The target is a NUDIX hydrolase from Haloarculaceae, a family of salt-loving archaea. Its binding site spans an alanine-rich helix, a neighbouring surface of strands, and several loops.

Target sequence: MYRSNAAARLRRHVGALLSDLAAEHGELEVVRRRWDADPASYDALAEAFEAFDVVGGATARVRDPEGRLLLVRRADGPWADPGDARRPGEDYRECARRAVREATGIAARLDDLTAVHVHVAEDPFDRPPLPDPALVFEATPQRGGAPTPVPGDGVTAADWFRPDDLPADLLYEDLRPAVPDVR

The binder is a 122-residue nanobody that starts as: DVQLVESGGGLVQPGGSLRLSCAASGRTSGISLMGWFRQAPGKEREFIGAITVSDGDTYYALSEKGRFTISRDNSKNTLYLQMNSLRPEDTAVYYCAALSLDNWLYDWRAYWGQGTLVTVSS

This is the structural model for those sequences.
């Protein structure tokens, strides 16, 4: 008999995570985003949690001294911060550093946790929504300046962008400096 | 378009050892994590452990007592489960699974093998 408590357990887990982060970081922004997941993506997200104990991921907004932002692009996707799903046994800071290194070859020093984007996966068959948190860290290159990125790990392009000249197809529009809030 | 095929199951005496294999084929370049599971008759499927594809780091269920070892051969795209000191309660169908975890492109995919039976009996 199928009894899906996965969504409830995941919601409780994410709720506890967010509560802990808010207590630790004070001025944490939480942005909830709707994700119309296809059934295969919904199933894989549920499986990652239920079977592999994988919850969420992390991204790093890496800025050079001139304020340029490090972005990556995978073949069929928009430009985005480097990020990845968390692996079992990995904390979220380790995840963010790994994601930058694997995607671009750049070692980043993480600074503040400033936001959590909680993607809520909804599928067309009204299965219970699944939250997928992405912790957003500010970061700088460990080596000074703006090292040349080397695309890796499925990334097809990586580059530094000026804040006033970002690519048109961004995953999240809140990276644009003219947009004050995304809630 | 990813296939996982387990092999190496069979009948083994208590105290014996068995090595299971899981061959992955198809579009395997996006797989980030592979793992072993088992399901005993009348029980729910149980996580045994997993390995990361890029780093080879292994993770085991908290209940795992160190009799099982996960490894992977990158050149053959094959996952292994070495099981030692086998006991009758290890009797189960053993499954291989793989996850493609691209959170930012919403390209989450899971793949399962058909399973291989391990019977431990005297």
């Amino acid at each position: 008999m199928y009894r899906s408590n996965a969504a409830a357990r995941l919601r409780r887990h994410v709720g506890a995570l967010l509560s802990d982060l808010a207590a630790e970081h004070g001025e944490l922004e939480v942005v909830r985003r709707r994700w119309d997941a296809d059934p295969a993506s919904y199933d894989a997200l549920a499986e990652a949690f239920e079977a592999f104990d994988v919850v969420g991921g992390a991204t790093a907004r890496v800025r050079d001294p001139e304020g340029r932002l490090l972005l990556v692009r995978r073949a069929d996707g928009p430009w985005a911060d480097p990020g990845d799903a968390r692996r079992p046994g990995e904390d979220y800071r380790e995840c963010a550093r790994r994601a930058v290194r694997e995607a671009t070859g750049i070692a980043a020093r993480l600074d503040d946790l400033t936001a959590v984007h909680v993607h809520v996966a909804e599928d067309p068959f009204d299965r219970p929504p699944l939250p997928d948190p992405a912790l957003v860290f500010e970061a700088t290159p460990q080596r000074g300046g703006a090292p040349t990125p080397v695309p890796g790990d499925g990334v097809t392009a990586a580059d530094w962008f000026r804040p006033d000249d970002l690519p048109a197809d961004l995953l999240y529009e809140d990276l644009r400096p003219a947009v004050p809030d995304v809630r | 378009d990813v296939q996982l095929v387990e092999s190496g199951g069979g009948l083994v005496q208590p105290g014996g050892s068995l090595r299971l294999s899981c061959a992955a084929s198809g579009r395997t370049s996006g797989i980030s994590l592979m793992g072993w599971f088992r399901q005993a008759p009348g029980k729910e499927r149980e996580f045994i452990g997993a390995i990361t594809v890029s780093d080879g780091d292994t993770y085991y269920a908290l209940s795992e007592k160190g009799r099982f070892t996960i490894s992977r051969d990158n050149s053959k795209n094959t996952l292994y489960l070495q099981m030692n000191s086998l006991r009758p309660e290890d009797t189960a169908v053993y499954y291989c699974a793989a996850l493609s975890l691209d959170n930012w492109l919403y390209d989450w995919r899971a793949y399962w093998g058909q399973g291989t039976l391990v019977t431990v009996s005297s």

All structures and outcomes described here are computed predictions that no experiment has verified. Each mutant is built on the best design so far, called the parent sequence, and compared with it. Swapped residues always belong to the binder, and numbering runs sequentially along each chain.

The first mutant swaps Thr52 to Ile in CDR2 and Tyr106 to Phe in CDR3. Thr52 rests against target Arg87, while Tyr106 lies against target Trp35, His119 and Leu171 and hydrogen-bonds to His119 and Tyr172. Predicted binding after these swaps is about the same, so the parent stays. Both new side chains keep the old packing, though Phe106 loses the hydrogen bonds, which suggests that the ring matters more than its hydroxyl.

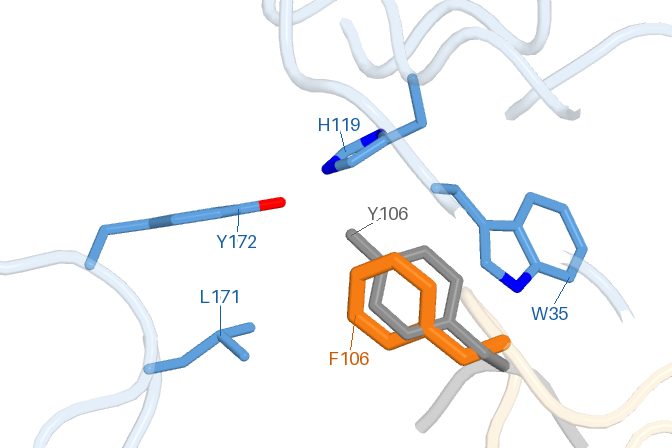
Tyr106 to Phe, with the old side chain gray, the new one orange, and target Trp35, His119, Leu171 and Tyr172 blue. These views use one predicted model apiece and draw its polar contacts as dashes; the text goes by what most predictions agree on, which may be fewer bonds.

Next come Ser54 to Glu and Leu99 to Phe. Ser54 hydrogen-bonds to target Arg87, and Leu99 touches Ala48 and Phe52 on the target helix. This variant is predicted to be a far weaker binder than the parent sequence. It has no reliable pose, but Glu54 might repel target Glu102, or Phe99 might crowd the helix.

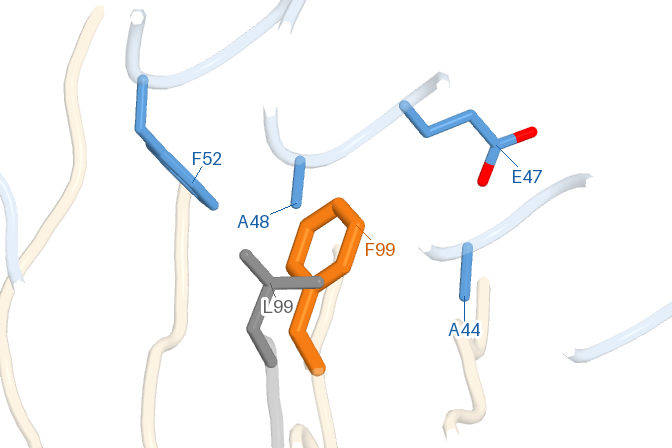
Leu99 to Phe beside target Ala44, Glu47, Ala48 and Phe52.

Ser54 to Asp changes the same serine, together with Tyr59 to Ile, where the tyrosine covers target Pro88 and Gly89. Assessed computationally, this binder falls far short of the parent sequence. Its placement is uncertain; an unwelcome negative charge and the loss of a flat ring against proline are both plausible causes.

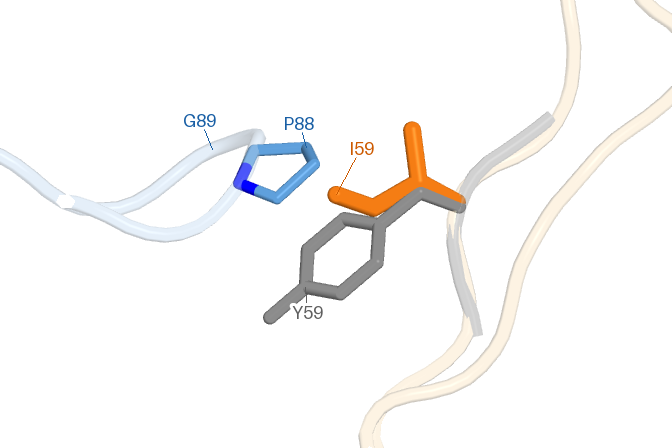
Tyr59 to Ile, overlaid on the parent's pose, with target Pro88 and Gly89.

Another mutant pairs Ala50 to Arg with Asp102 to Asn. Ala50 sits against target Phe52, and Asp102 grazes target Arg74. If these swaps are made, binding is expected to be much poorer. No dependable structure emerges, though a long, charged arginine may fit badly where a methyl group meets an aromatic ring.

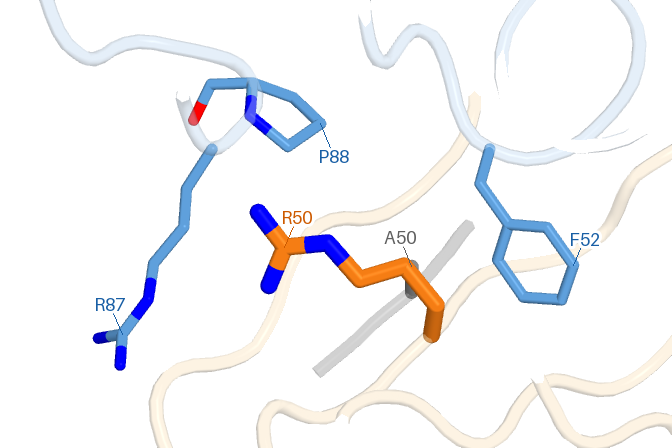
Ala50 to Arg near target Phe52, Arg87 and Pro88.

Leu33 to Trp and Ala97 to Tyr enlarge two residues that touch target Phe52, with Leu33 also reaching target Pro88. The binder with both swaps is predicted to underperform the parent sequence by a wide margin. Its contacts cannot be trusted, but two large rings could overfill the space around that phenylalanine.

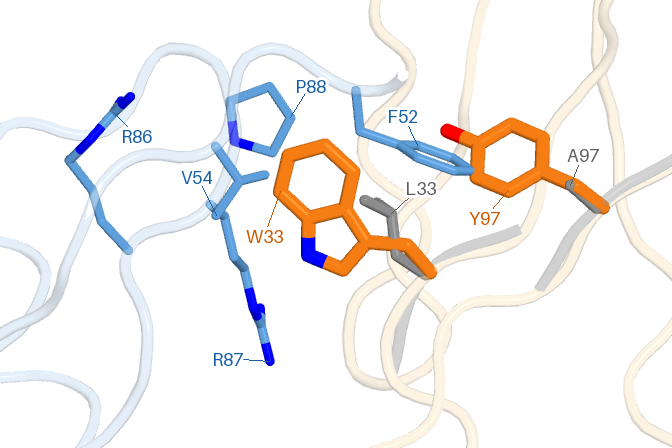
Leu33 to Trp and Ala97 to Tyr, overlaid on the parent's pose, near target Phe52, Val54 and Pro88.

In CDR3, Tyr106 to Asp accompanies Trp108 to Leu. Tyr106 occupies the patch around target Trp35, while Trp108 contacts target Ala44, Leu45, Ala48 and Ala85. Modelled binding after these swaps is far weaker, with no settled pose. Giving up two aromatic rings probably sacrifices much of the loop's buried surface.

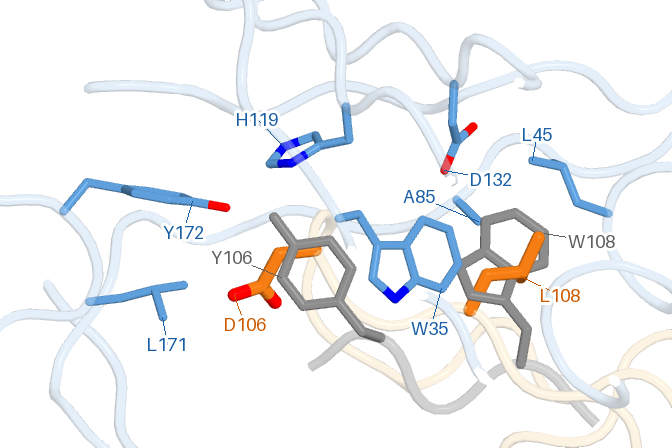
Trp108 to Leu and Tyr106 to Asp among target Trp35, Leu45, Ala85 and His119.

Gly35 to Glu and Asn103 to Arg introduce charges. Gly35 only brushes target Phe52, and Asn103 has no consistent partner. The resulting variant is computed to be a much weaker binder than the parent sequence. Without a credible pose the cause is unclear, although burying either charge would be costly.

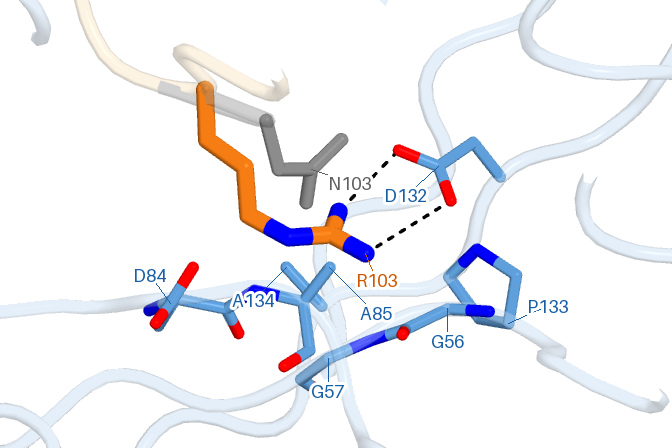
Asn103 to Arg near target Asp84, Ala85, Asp132 and Ala134.

The next swaps are Leu101 to Glu, at a light contact with target Ala85, and Tyr106 to Gly, at the ring lying against target Trp35 and His119. On assessment, the binder is predicted to trail the parent sequence badly, and it cannot be placed reliably. Glycine may both empty the patch and loosen the loop, while glutamate brings charge to a nonpolar contact.

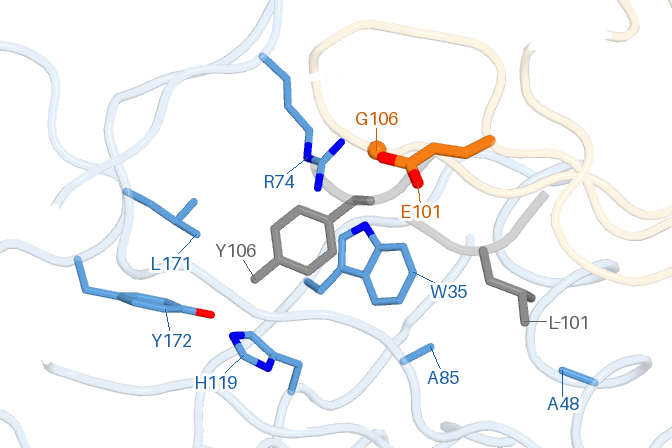
Tyr106 to Gly and Leu101 to Glu, overlaid on the parent's pose, with target Trp35, Ala85 and His119.

Leu33 to Trp returns alongside Tyr59 to Asn. Both original residues touch target Pro88. With these swaps made, binding is expected to be poorer. The nanobody shifts: Trp33 meets target Ala44, Ala48 and Phe52, and Asn59 hydrogen-bonds to the backbone of target Ala51. Binder Phe37 leaves the helix and binder Thr52 leaves target Arg87, so the new contacts apparently fail to repay the lost ones.

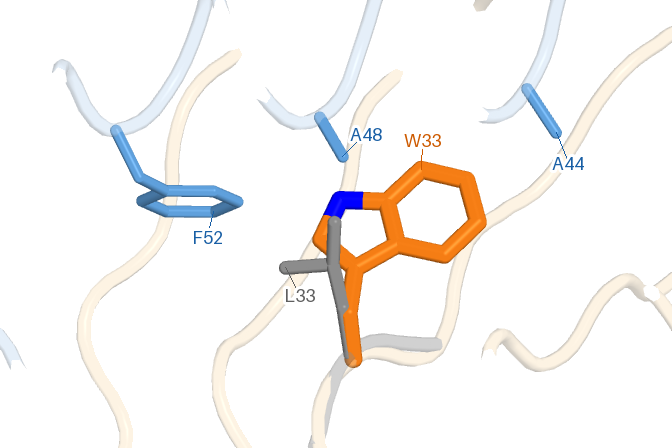
Leu33 to Trp, with the parent overlaid on the new pose, beside target Ala44, Ala48 and Phe52.

Trp104 to Tyr is combined with Tyr106 to Pro. Trp104 lies across target Thr59, Gly83, Asp84 and Ala134 and hydrogen-bonds to the Gly83 backbone, while Tyr106 meets target Trp35. The binder with this pair greatly underperforms the parent sequence in the prediction. No clear pose results, and the smaller rings may cover the strands too thinly.

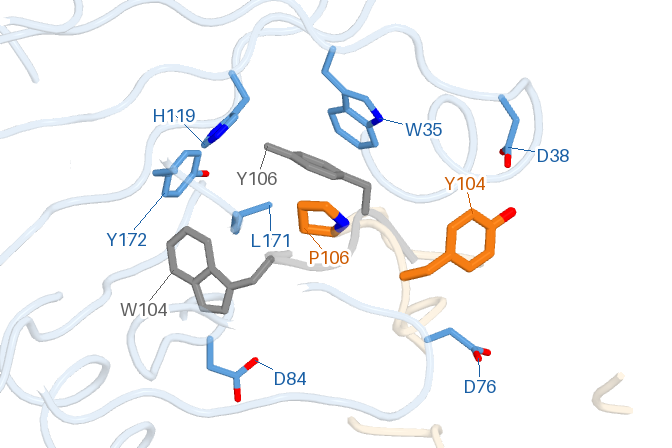
Trp104 to Tyr and Tyr106 to Pro, overlaid on the parent's pose, near target Trp35, Asp84 and His119.

Asp102 to Thr and Tyr106 to Phe alter the residues beside target Arg74 and His119, respectively. Computed binding after these swaps is weaker. Thr102 finds no steady partner, Phe106 lacks the tyrosine's hydrogen bonds and its contact with target Leu171, and binder Trp104 loses its hydrogen bond. Since Phe106 is tolerated in the first mutant, Asp102 may help position the loop.

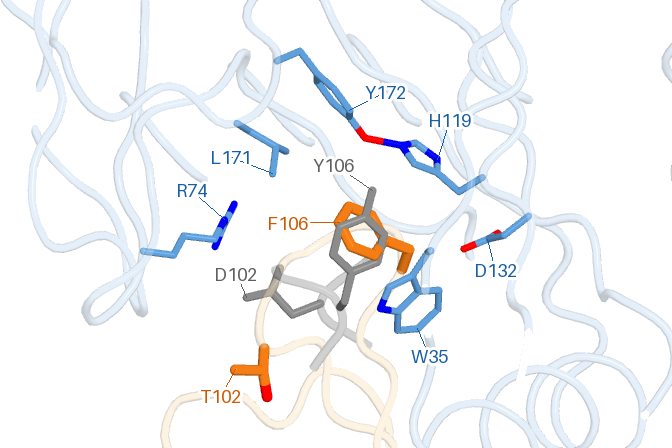
Tyr106 to Phe and Asp102 to Thr with target Trp35, Arg74, His119 and Leu171.

Leu99 to His joins Tyr106 to Pro, changing contacts with target Ala48 and Phe52 and with the target's Trp35 patch. This variant is predicted to bind far more weakly than the parent sequence. Its pose is unresolved; polar histidine may suit the helix poorly, and proline cannot supply an aromatic face.

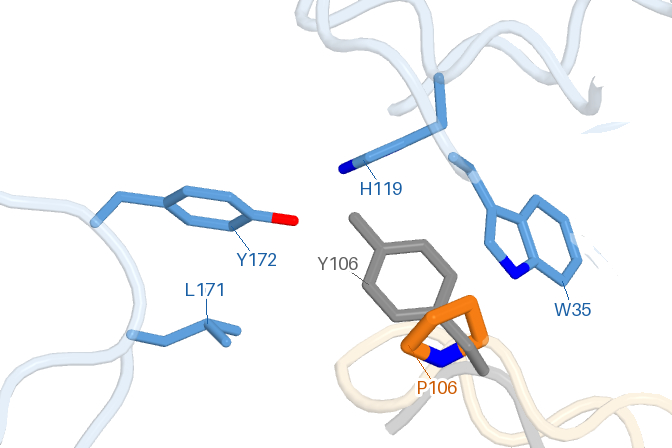
Tyr106 to Pro beside target Trp35, His119, Leu171 and Tyr172.

Asp55 to Tyr comes with Tyr106 to Leu. Asp55 forms a salt bridge with target Arg87 despite sitting near target Glu102, and Tyr106 leans on target His119. Assessed in the model, the binder performs far below the parent sequence and has no convincing pose. Losing the salt bridge, the ring at 106, or both could be responsible.

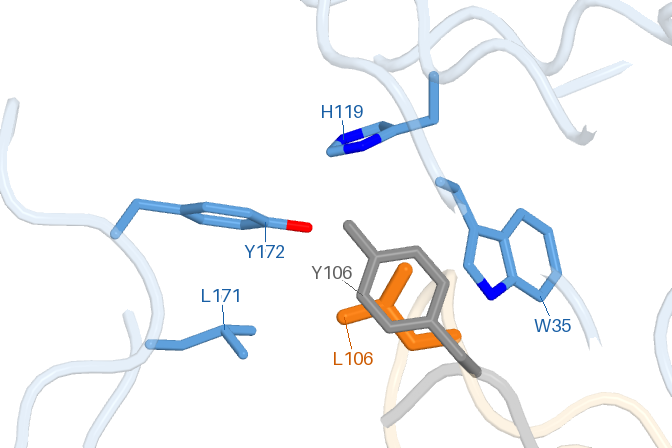
Tyr106 to Leu beside target Trp35, His119, Leu171 and Tyr172.

Trp104 to Met and Tyr106 to Ile replace both rings on the target's strands with other hydrophobic side chains. If both swaps are made, predicted binding is much poorer. The new contacts are uncertain, but hydrophobicity alone seems not to substitute for broad, flat rings.

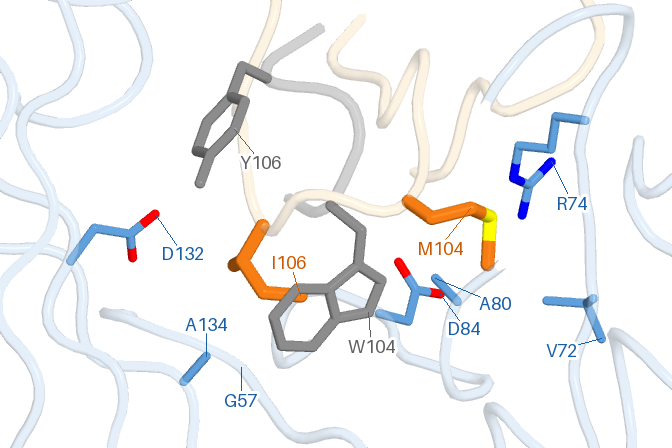
Trp104 to Met and Tyr106 to Ile near target Gly57, Arg74, Asp84 and Ala134.

Leu105 to Pro is paired with Tyr106 to Phe. Leu105 has no stable target contact, whereas Tyr106 touches target Trp35, His119 and Leu171. The binder with these swaps is predicted to outbind the parent sequence, and both are carried forward. Pro105 now rests on target His119 and Phe106 keeps the ring's packing, although binder Trp104 loses its hydrogen bond. Phe106 brings no gain in its other pairings, so proline may help by adding contact or stiffening the loop, but it is not tested alone.

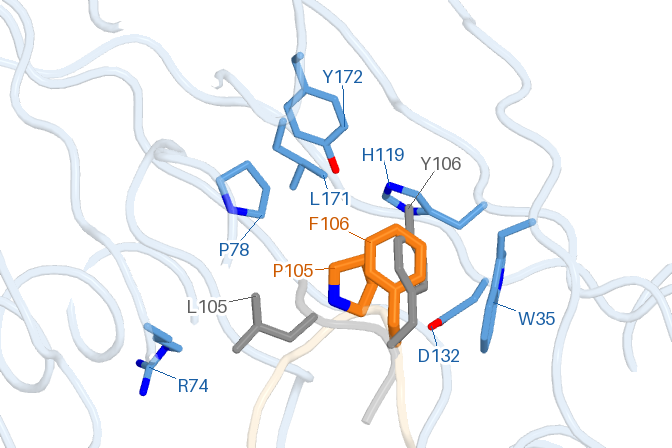
Tyr106 to Phe and Leu105 to Pro with target Trp35, His119, Leu171 and Tyr172.

The new parent receives Ser32 to Asn and Ala110 to Phe. Ser32 makes no lasting contact, and Ala110 touches target Ala44 and Glu47. Predicted binding after these swaps is far stronger, and this mutant becomes the parent sequence. Phe110 keeps those contacts and extends to target Ala48, Ala51 and Phe52, while Asn32 still has no steady partner. Binder Phe47, Ser54 and Leu99 also gain contacts with target Phe52, Glu102 and Val54, respectively. The helix's small alanines plausibly leave room for a ring, though a contribution from Asn32 cannot be excluded.

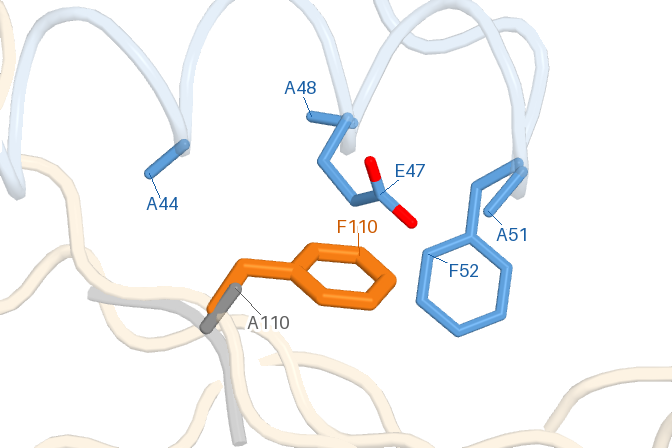
Ala110 to Phe beside target Ala44, Glu47, Ala48, Ala51 and Phe52.

Ser54 to Tyr and Phe110 to Asn follow. Ser54 now hydrogen-bonds to target Arg87 and Glu102, and Phe110 lies along the helix. This variant is modelled as a far weaker binder than the parent sequence. Tyr54 merely touches target Glu102, while Asn110 keeps target Ala44 and hydrogen-bonds to Glu47 but abandons the rest of the helix. That bond probably cannot offset the losses at both positions.

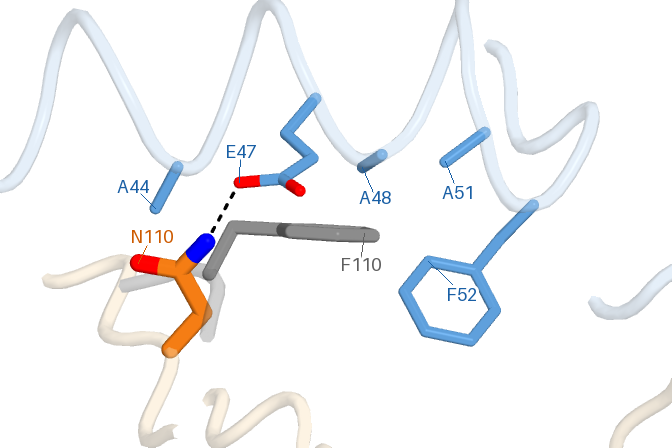
Phe110 to Asn beside target Ala44, Glu47, Ala48, Ala51 and Phe52.

The best design carries Ser32 to Asn, Leu105 to Pro, Tyr106 to Phe and Ala110 to Phe. It is predicted to bind far better than the start, with a confidently modelled interface.

Final sequence: DVQLVESGGGLVQPGGSLRLSCAASGRTSGINLMGWFRQAPGKEREFIGAITVSDGDTYYALSEKGRFTISRDNSKNTLYLQMNSLRPEDTAVYYCAALSLDNWPFDWRFYWGQGTLVTVSS

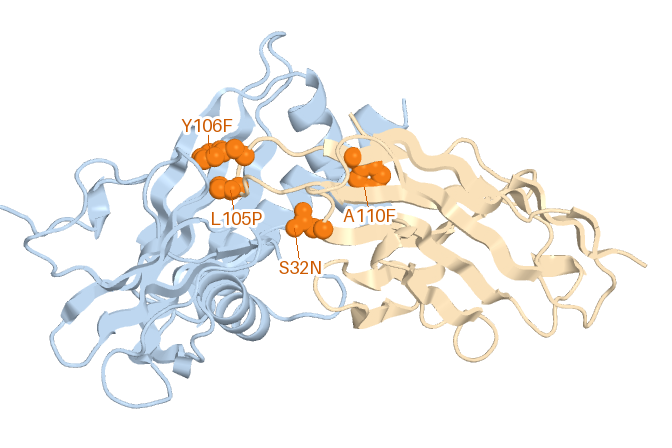
The final complex, with the target pale blue, the binder pale orange, and side chains that differ from the start as orange spheres.

Against this target, the predictions favor a CDR3 rich in aromatic rings. Binder Trp104 covers the strands, Trp108 and Phe110 cover the helix, and position 106 meets target Trp35, His119 and Leu171. Either Tyr or Phe serves at 106, with Pro105 beside Phe106 the preferred pairing. Every mutant without an aromatic residue there fares far worse, though each also carries another swap.

Around target Phe52, the predictions favor keeping the binder's snug nonpolar set of Leu33, Phe37, Ala50 and Leu99. Polar side chains belong at the edges, where binder Ser54 and Asp55 engage target Arg87, binder Arg109 pairs with target Asp38, and binder Arg45 and Trp112 meet target Glu47. The changes to avoid appear to be forcing bulk or charge into the already packed positions around Phe52, disturbing the partners of Arg87, and trading CDR3's large rings for smaller or polar side chains.